Interviewer: How does a nanobody grip a helical surface where acidic side chains, costly to strip of water, lie beside greasy ones? That is the problem on this DUF309 domain-containing protein from a Deltaproteobacteria bacterium.

The target is: MAAARFPTGFGAAVRRFNAGEFFEAHEGFEELLDEVEGDDRWNLLVALIQVAVGYHKLTSDHPGAARMLRLGAEKLAAFPPIAWGVAVERLRRRIAEDLAALETGGAVGPWPAGAPPRIELVKGGPAAGAG

The starting nanobody is: QVQLVESGGGLVQPGGSLRLSCAASGFSIEYHWMNWYRQVPGQGLEWVTSILLFGRTKYADSVKGRFTVSRDNPKSTVSLQMNSLKPEDTGVYYCMAKDIFNGGEKHWGQGTQVTVSS

The predicted pose of the binder on its target:
Amino acid sequence: MAAARFPTGFGAAVRRFNAGEFFEAHEGFEELLDEVEGDDRWNLLVALIQVAVGYHKLTSDHPGAARMLRLGAEKLAAFPPIAWGVAVERLRRRIAEDLAALETGGAVGPWPAGAPPRIELVKGGPAAGAG
Amino acid sequence: QVQLVESGGGLVQPGGSLRLSCAASGFSIEYHWMNWYRQVPGQGLEWVTSILLFGRTKYADSVKGRFTVSRDNPKSTVSLQMNSLKPEDTGVYYCMAKDIFNGGEKHWGQGTQVTVSS
């Protein structure tokens, strides 16, 4: 399923992200970019790279976390709610919540609602692997 | 206008060192993969090294342990430190910026000559 939509290694990068290993996740997504060059999946991978780097910056106290998350969210906005098996809208909503918390200084620990961000892989998304 | 200019090439004896520089103008390199390629006489263009968005580096097997790539995003420069140079490292070295946020669009420099000869 994931292999038909993305190159081998995408699922592993998502698992890294969902385990809070954001730096390693971005490396995994970057490894895949050459395999989707010239494809709409390029922009989705770039967005996921930006999101992973944003959360890495956030959890490692590096400046620029909010800017990177915003750039990633802006790219995700160009996709339908589920794109290439990725629950894009759910991820965008979580990023918006985290950005709002950062802006107001009202964060409840490192993660709103006590849960880390996740990239969900879902069935029934667009089958753009032909494109 | 986007421009890349390489410098630092020259003639050096085997075992010597050179430091190449690639200066970008007309754009920020912050969101580019920065790459070095070389044109070896009698051969095609050969990938040498890449430095990715946030500092991860990759090297061709033939240069690992001898070459070190680095980037300075505020100065819009990339450097290639070449140590333990061999005659087979002779060639024209090109800097290439791949714009990750613009579909992987490539921008090439004009090259700098490196000659390793006794």

Designer: Numbering runs sequentially along each chain, not by an antibody scheme. Every structure and binding effect here is computed, not measured.

Interviewer: Would L52R+K98R make the binder better?

Designer: Probably, yes. In CDR2, R52 keeps leucine's contact with target E30 and adds a salt bridge to target D34. In CDR3, R98 pairs only with target E37, where lysine also reached D34. Sharing out the acids may help, though neither change is isolated. This becomes the reference.

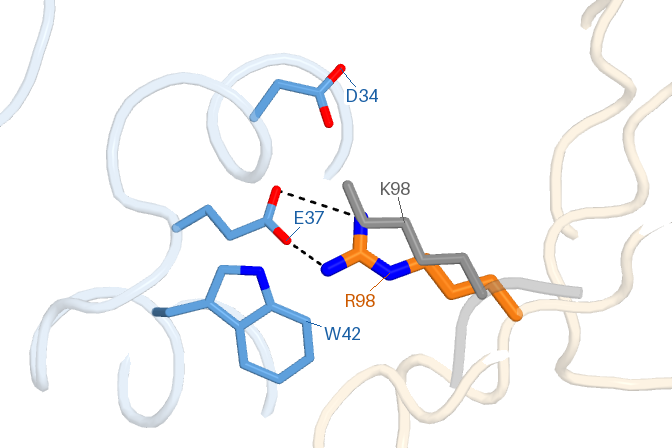
K98R near target D34, E37 and W42, with the old side chain gray, the new one orange and target residues blue. Here and below, any dashes link polar atoms that lie close in one sampled model; the text counts only contacts that most of the models share.

Interviewer: With R52L+R98E, is binding tightened or loosened?

Designer: Loosened, by the look of it. Binder L52 still meets target E30 but cannot pair with D34, and binder E98 loses the bridge to target E37. An acid facing acids is plausibly repelled.

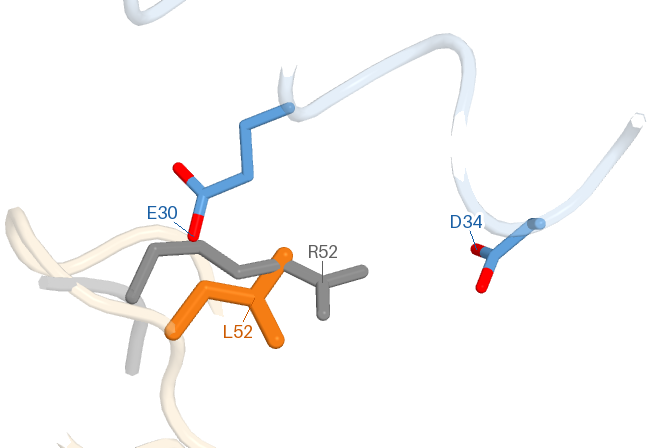
R52L with target E30 and D34.

Interviewer: Tell me whether R52G+I100L gains or loses affinity.

Designer: It is predicted to lose a great deal. Glycine removes the side chain reaching target E30 and D34, while leucine reshapes the CDR3 residue lying against target W42. The model cannot place this variant reliably, so its contacts are unknown.

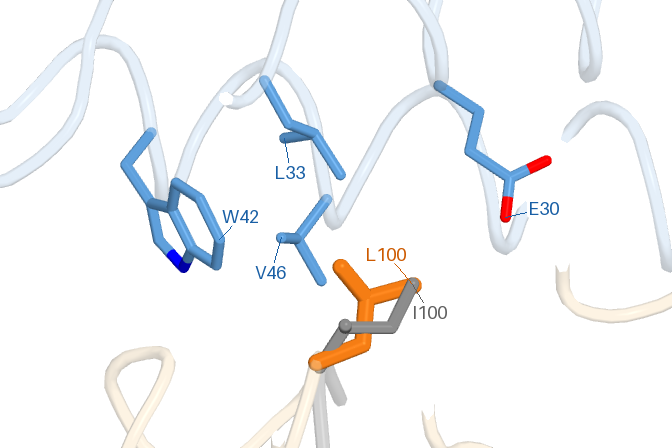
I100L among target E30, L33, W42 and V46.

Interviewer: Weaker or stronger: the binder with R98D+F101G?

Designer: Weaker, in the prediction. Binder D98 gives up target E37. The binder's F101 lies against target V46, I49, Q50 and M68, its backbone hydrogen-bonded to K75; glycine only grazes that area. The binder shifts, and its new contacts apparently fail to compensate.

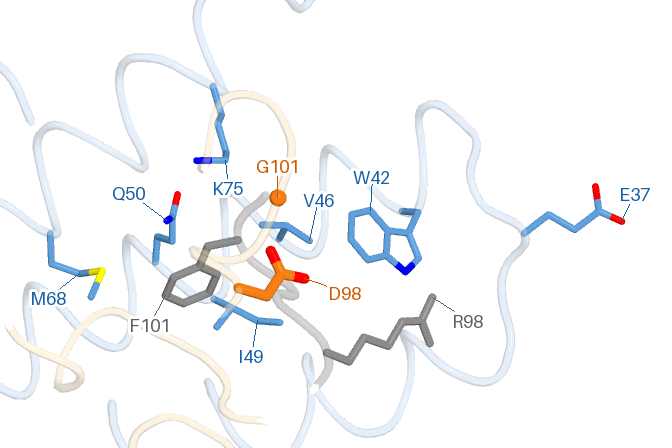
F101G+R98D with target E37, V46, I49, Q50, M68 and K75.

Interviewer: Would F54H+I100F improve it?

Designer: Probably not; it looks far worse. In CDR2, F54 rests against target F23, H26 and V53, and histidine is more polar. Phenylalanine at binder position 100 adds bulk near target W42. Either could hurt, but no dependable pose emerges.

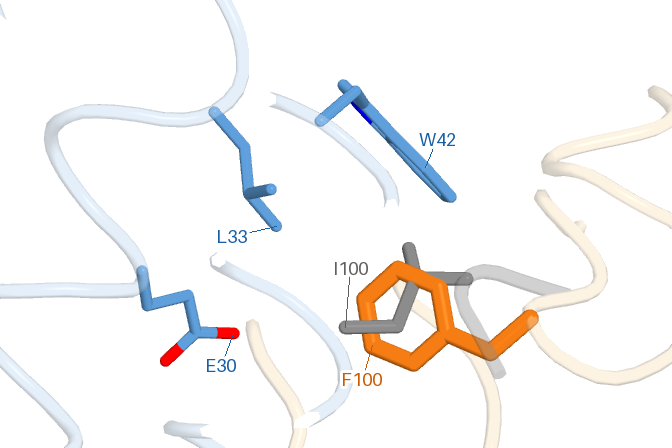
I100F laid onto the reference pose, near target E30, L33 and W42.

Interviewer: Does E30Y+F101D tighten or loosen binding?

Designer: The model says it loosens. The binder's own E30, in CDR1, only brushes target K57, and tyrosine finds no lasting partner. Binder D101 gains a hydrogen bond to target Q50 and a salt bridge to K75, but these seem a poor trade for the ring's nonpolar contacts.

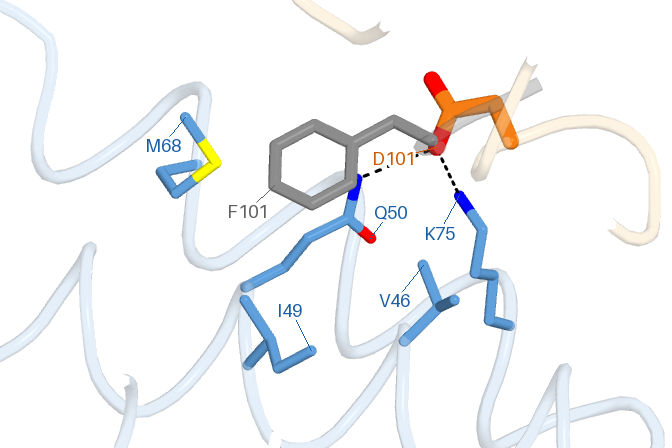
F101D with target V46, I49, Q50, M68 and K75.

Interviewer: Does W33R+I100M gain or lose affinity?

Designer: It loses predicted affinity. In CDR1, W33 hydrogen-bonds to target E30 and covers L33 and D34. Arginine bridges to both acids, but binder R52 loses D34, so the arginines may compete. Binder M100 meets target L33 instead of W42.

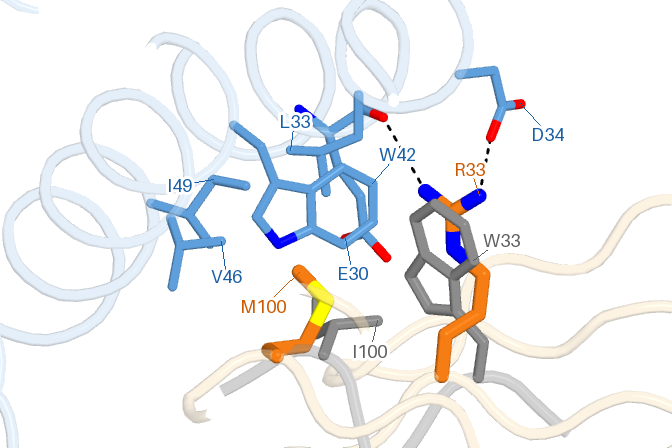
W33R+I100M with target E30, L33, D34 and W42.

Interviewer: Weaker or stronger with Y31G+F101L?

Designer: Weaker, as modelled. Glycine in CDR1 loses tyrosine's contact with target M68, and binder L101 keeps only target Q50. Both changes remove a ring, probably leaving nonpolar surface uncovered.

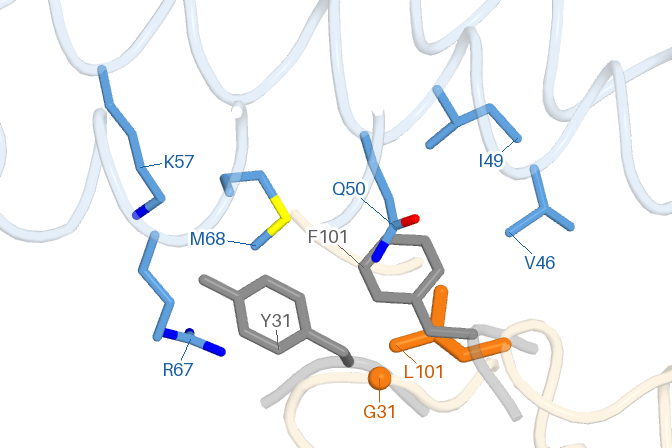
F101L+Y31G with target V46, I49, Q50 and M68.

Interviewer: Would Y31F+H32I make the binder better?

Designer: Probably, yes, by a wide margin. Binder F31 reaches target V53 and K57 as well as M68, and shedding the hydroxyl may let it settle there. Neither histidine nor isoleucine at binder position 32 holds a steady target contact, so any effect there is presumably indirect. The credit cannot be divided, and both changes enter the reference.

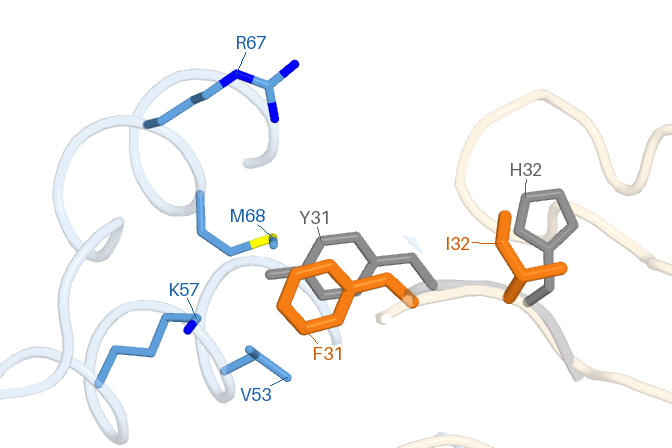
Y31F+H32I near target V53, K57, R67 and M68.

Interviewer: With R52L+G103Y, is binding tightened or loosened?

Designer: Greatly loosened, by the look of it, with no trustworthy pose. Leucine cannot keep the bridge to target D34. In CDR3, G103 just skims target W42, and tyrosine might crowd the site or distort the loop.

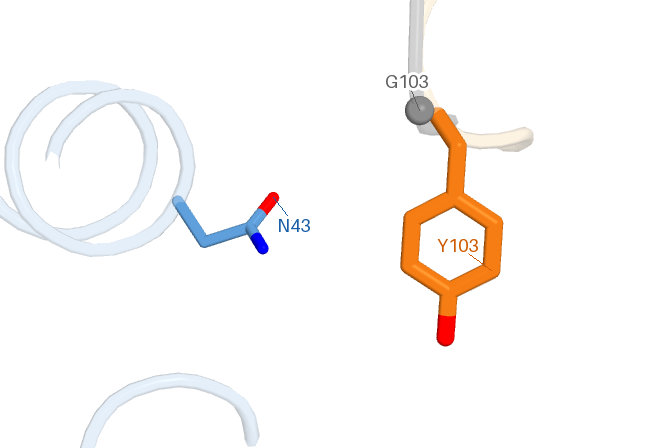
G103Y laid onto the reference pose, near target N43.

Interviewer: Tell me whether F31Y+K58R gains or loses affinity.

Designer: It gains, according to the model. The restored binder Y31 gives up target V53, but hydrogen-bonds to K57 and still lies against K57 and M68. In CDR2, R58 keeps lysine's bridge to target D34 and drops the one to E31. The hydrogen bond may help, and the hydroxyl now looks no obvious liability. This is the new reference.

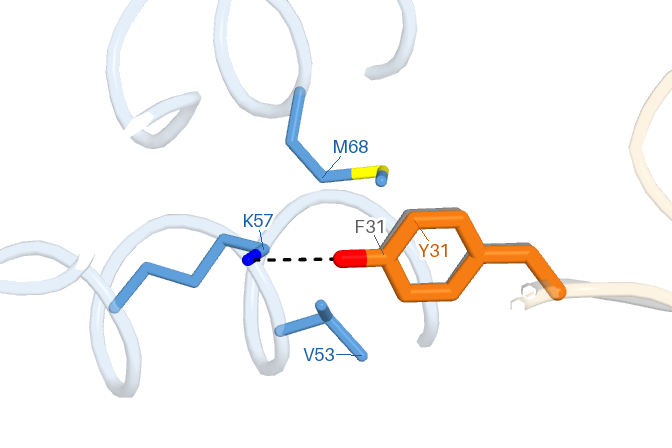
F31Y with target V53, K57 and M68.

Interviewer: Weaker or stronger: the binder with L53R+G103V?

Designer: Much weaker, computationally, and its placement is uncertain. In CDR2, L53 nestles against target H26 and E30, its backbone hydrogen-bonded to E30. Arginine may fit poorly despite the nearby acid, or valine may strain CDR3 where glycine bends freely.

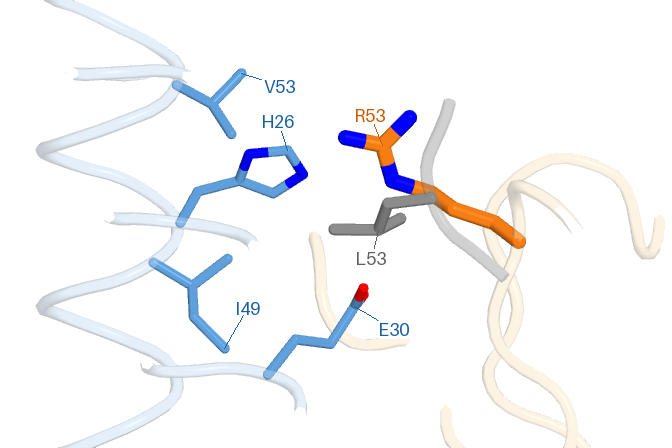
L53R among target H26, E30, I49 and V53.

Interviewer: Would F101R+G103L be an improvement?

Designer: Probably not; it looks far worse. Arginine brings charge to the ring's largely nonpolar seat by target V46, I49 and M68, and leucine adds bulk to CDR3. Without a credible pose, both explanations are guesses.

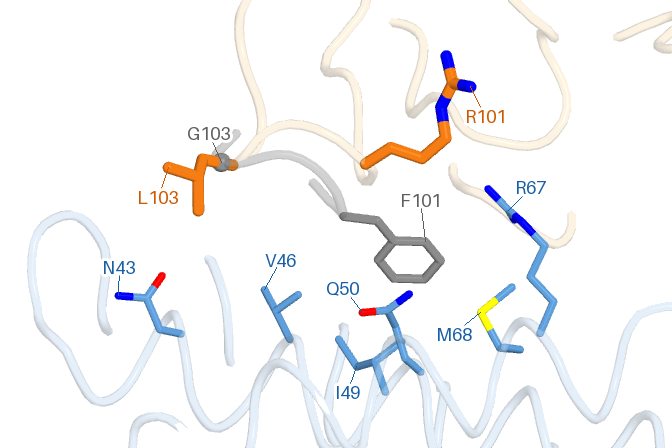
F101R+G103L laid onto the reference pose, near target N43, V46, I49 and M68.

Interviewer: Is binding tightened or loosened by R98K+I100L?

Designer: Sharply loosened, in the prediction. Yet binder K98 keeps the bridge to target E37, and binder L100 touches target L33 and V46 as well as W42. Binder L53 slips off target H26, but the contacts do not explain so large a drop.

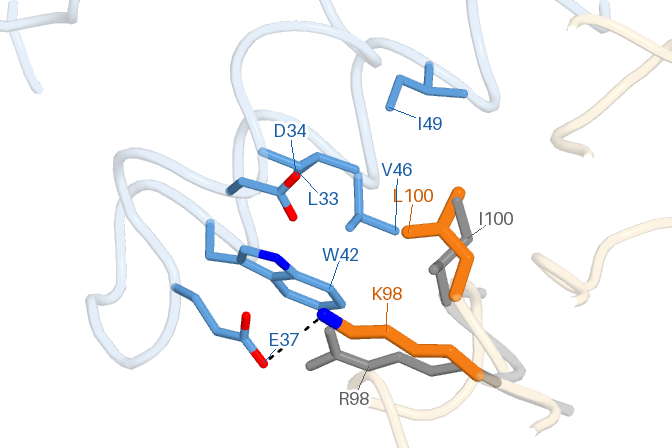
I100L+R98K with target L33, E37, W42 and V46.

Interviewer: Does R52G+R98N gain or lose affinity?

Designer: It is expected to lose heavily. Binder G52 hardly reaches target E30, and binder N98 has no steady partner. The bridges to target D34 and E37 from these positions vanish together, which likely explains the loss.

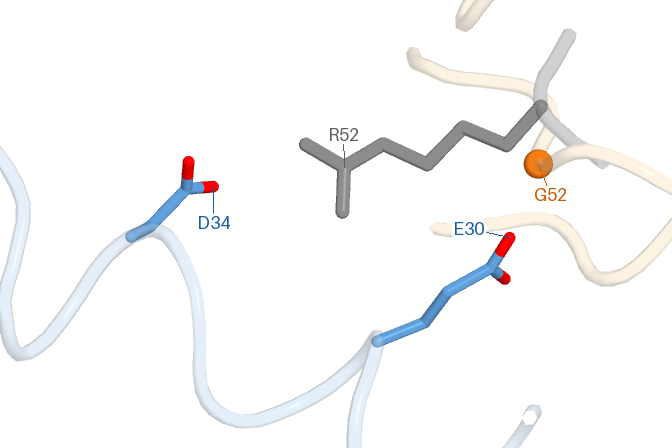
R52G with target E30 and D34.

Interviewer: Weaker or stronger with L53R+R56Y?

Designer: Far weaker, as computed, with no reliable placement. In CDR2, R56 bridges to target E31 and hydrogen-bonds to the backbone of target E27. Tyrosine cannot supply that charge, and arginine again replaces the leucine beside target H26; either could be responsible.

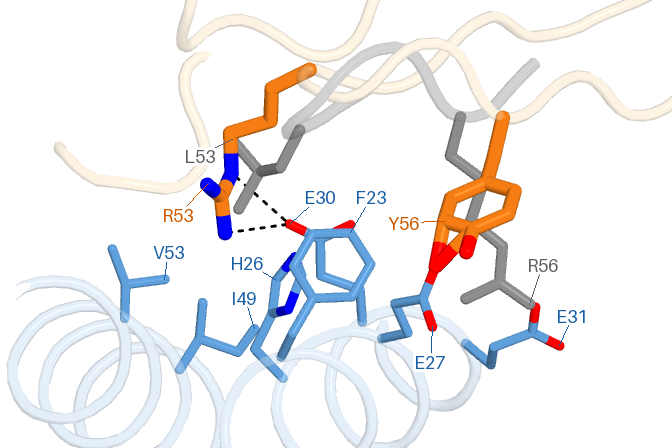
L53R+R56Y with target H26, E27, E30 and E31.

Interviewer: Which design comes out best?

Designer: The one differing from the start by H32I+L52R+K58R+K98R. It is predicted to bind far better, with a confidently modelled interface.

Its sequence is: QVQLVESGGGLVQPGGSLRLSCAASGFSIEYIWMNWYRQVPGQGLEWVTSIRLFGRTRYADSVKGRFTVSRDNPKSTVSLQMNSLKPEDTGVYYCMARDIFNGGEKHWGQGTQVTVSS

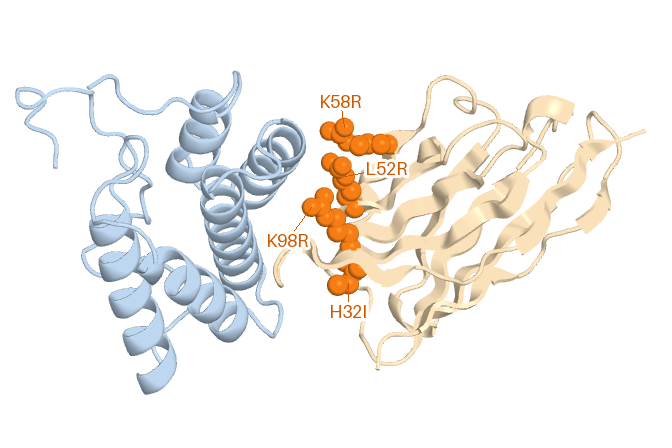
The final complex, target pale blue and binder pale orange, with side chains that differ from the start as orange spheres.

Interviewer: What does this target want from a binder?

Designer: The predictions favor positive charge along its acids: binder R52 and R58 at target D34, binder R56 at target E31, and binder R98 at target E37. Beside these, they favor fitted nonpolar side chains: binder F101 against target V46, I49 and M68, binder I100 on target W42, and binder L53 and F54 around target H26. Binder W33 covers target E30 and L33, and an aromatic at binder position 31 meets target K57 and M68, with I32 alongside.

Changes come in pairs, so individual blame is uncertain. Still, the predictions argue against removing the binder's arginines, putting acid at its position 98, replacing I100 or F101, enlarging G103, or swapping W33 or L53 for arginine merely because target acids are near.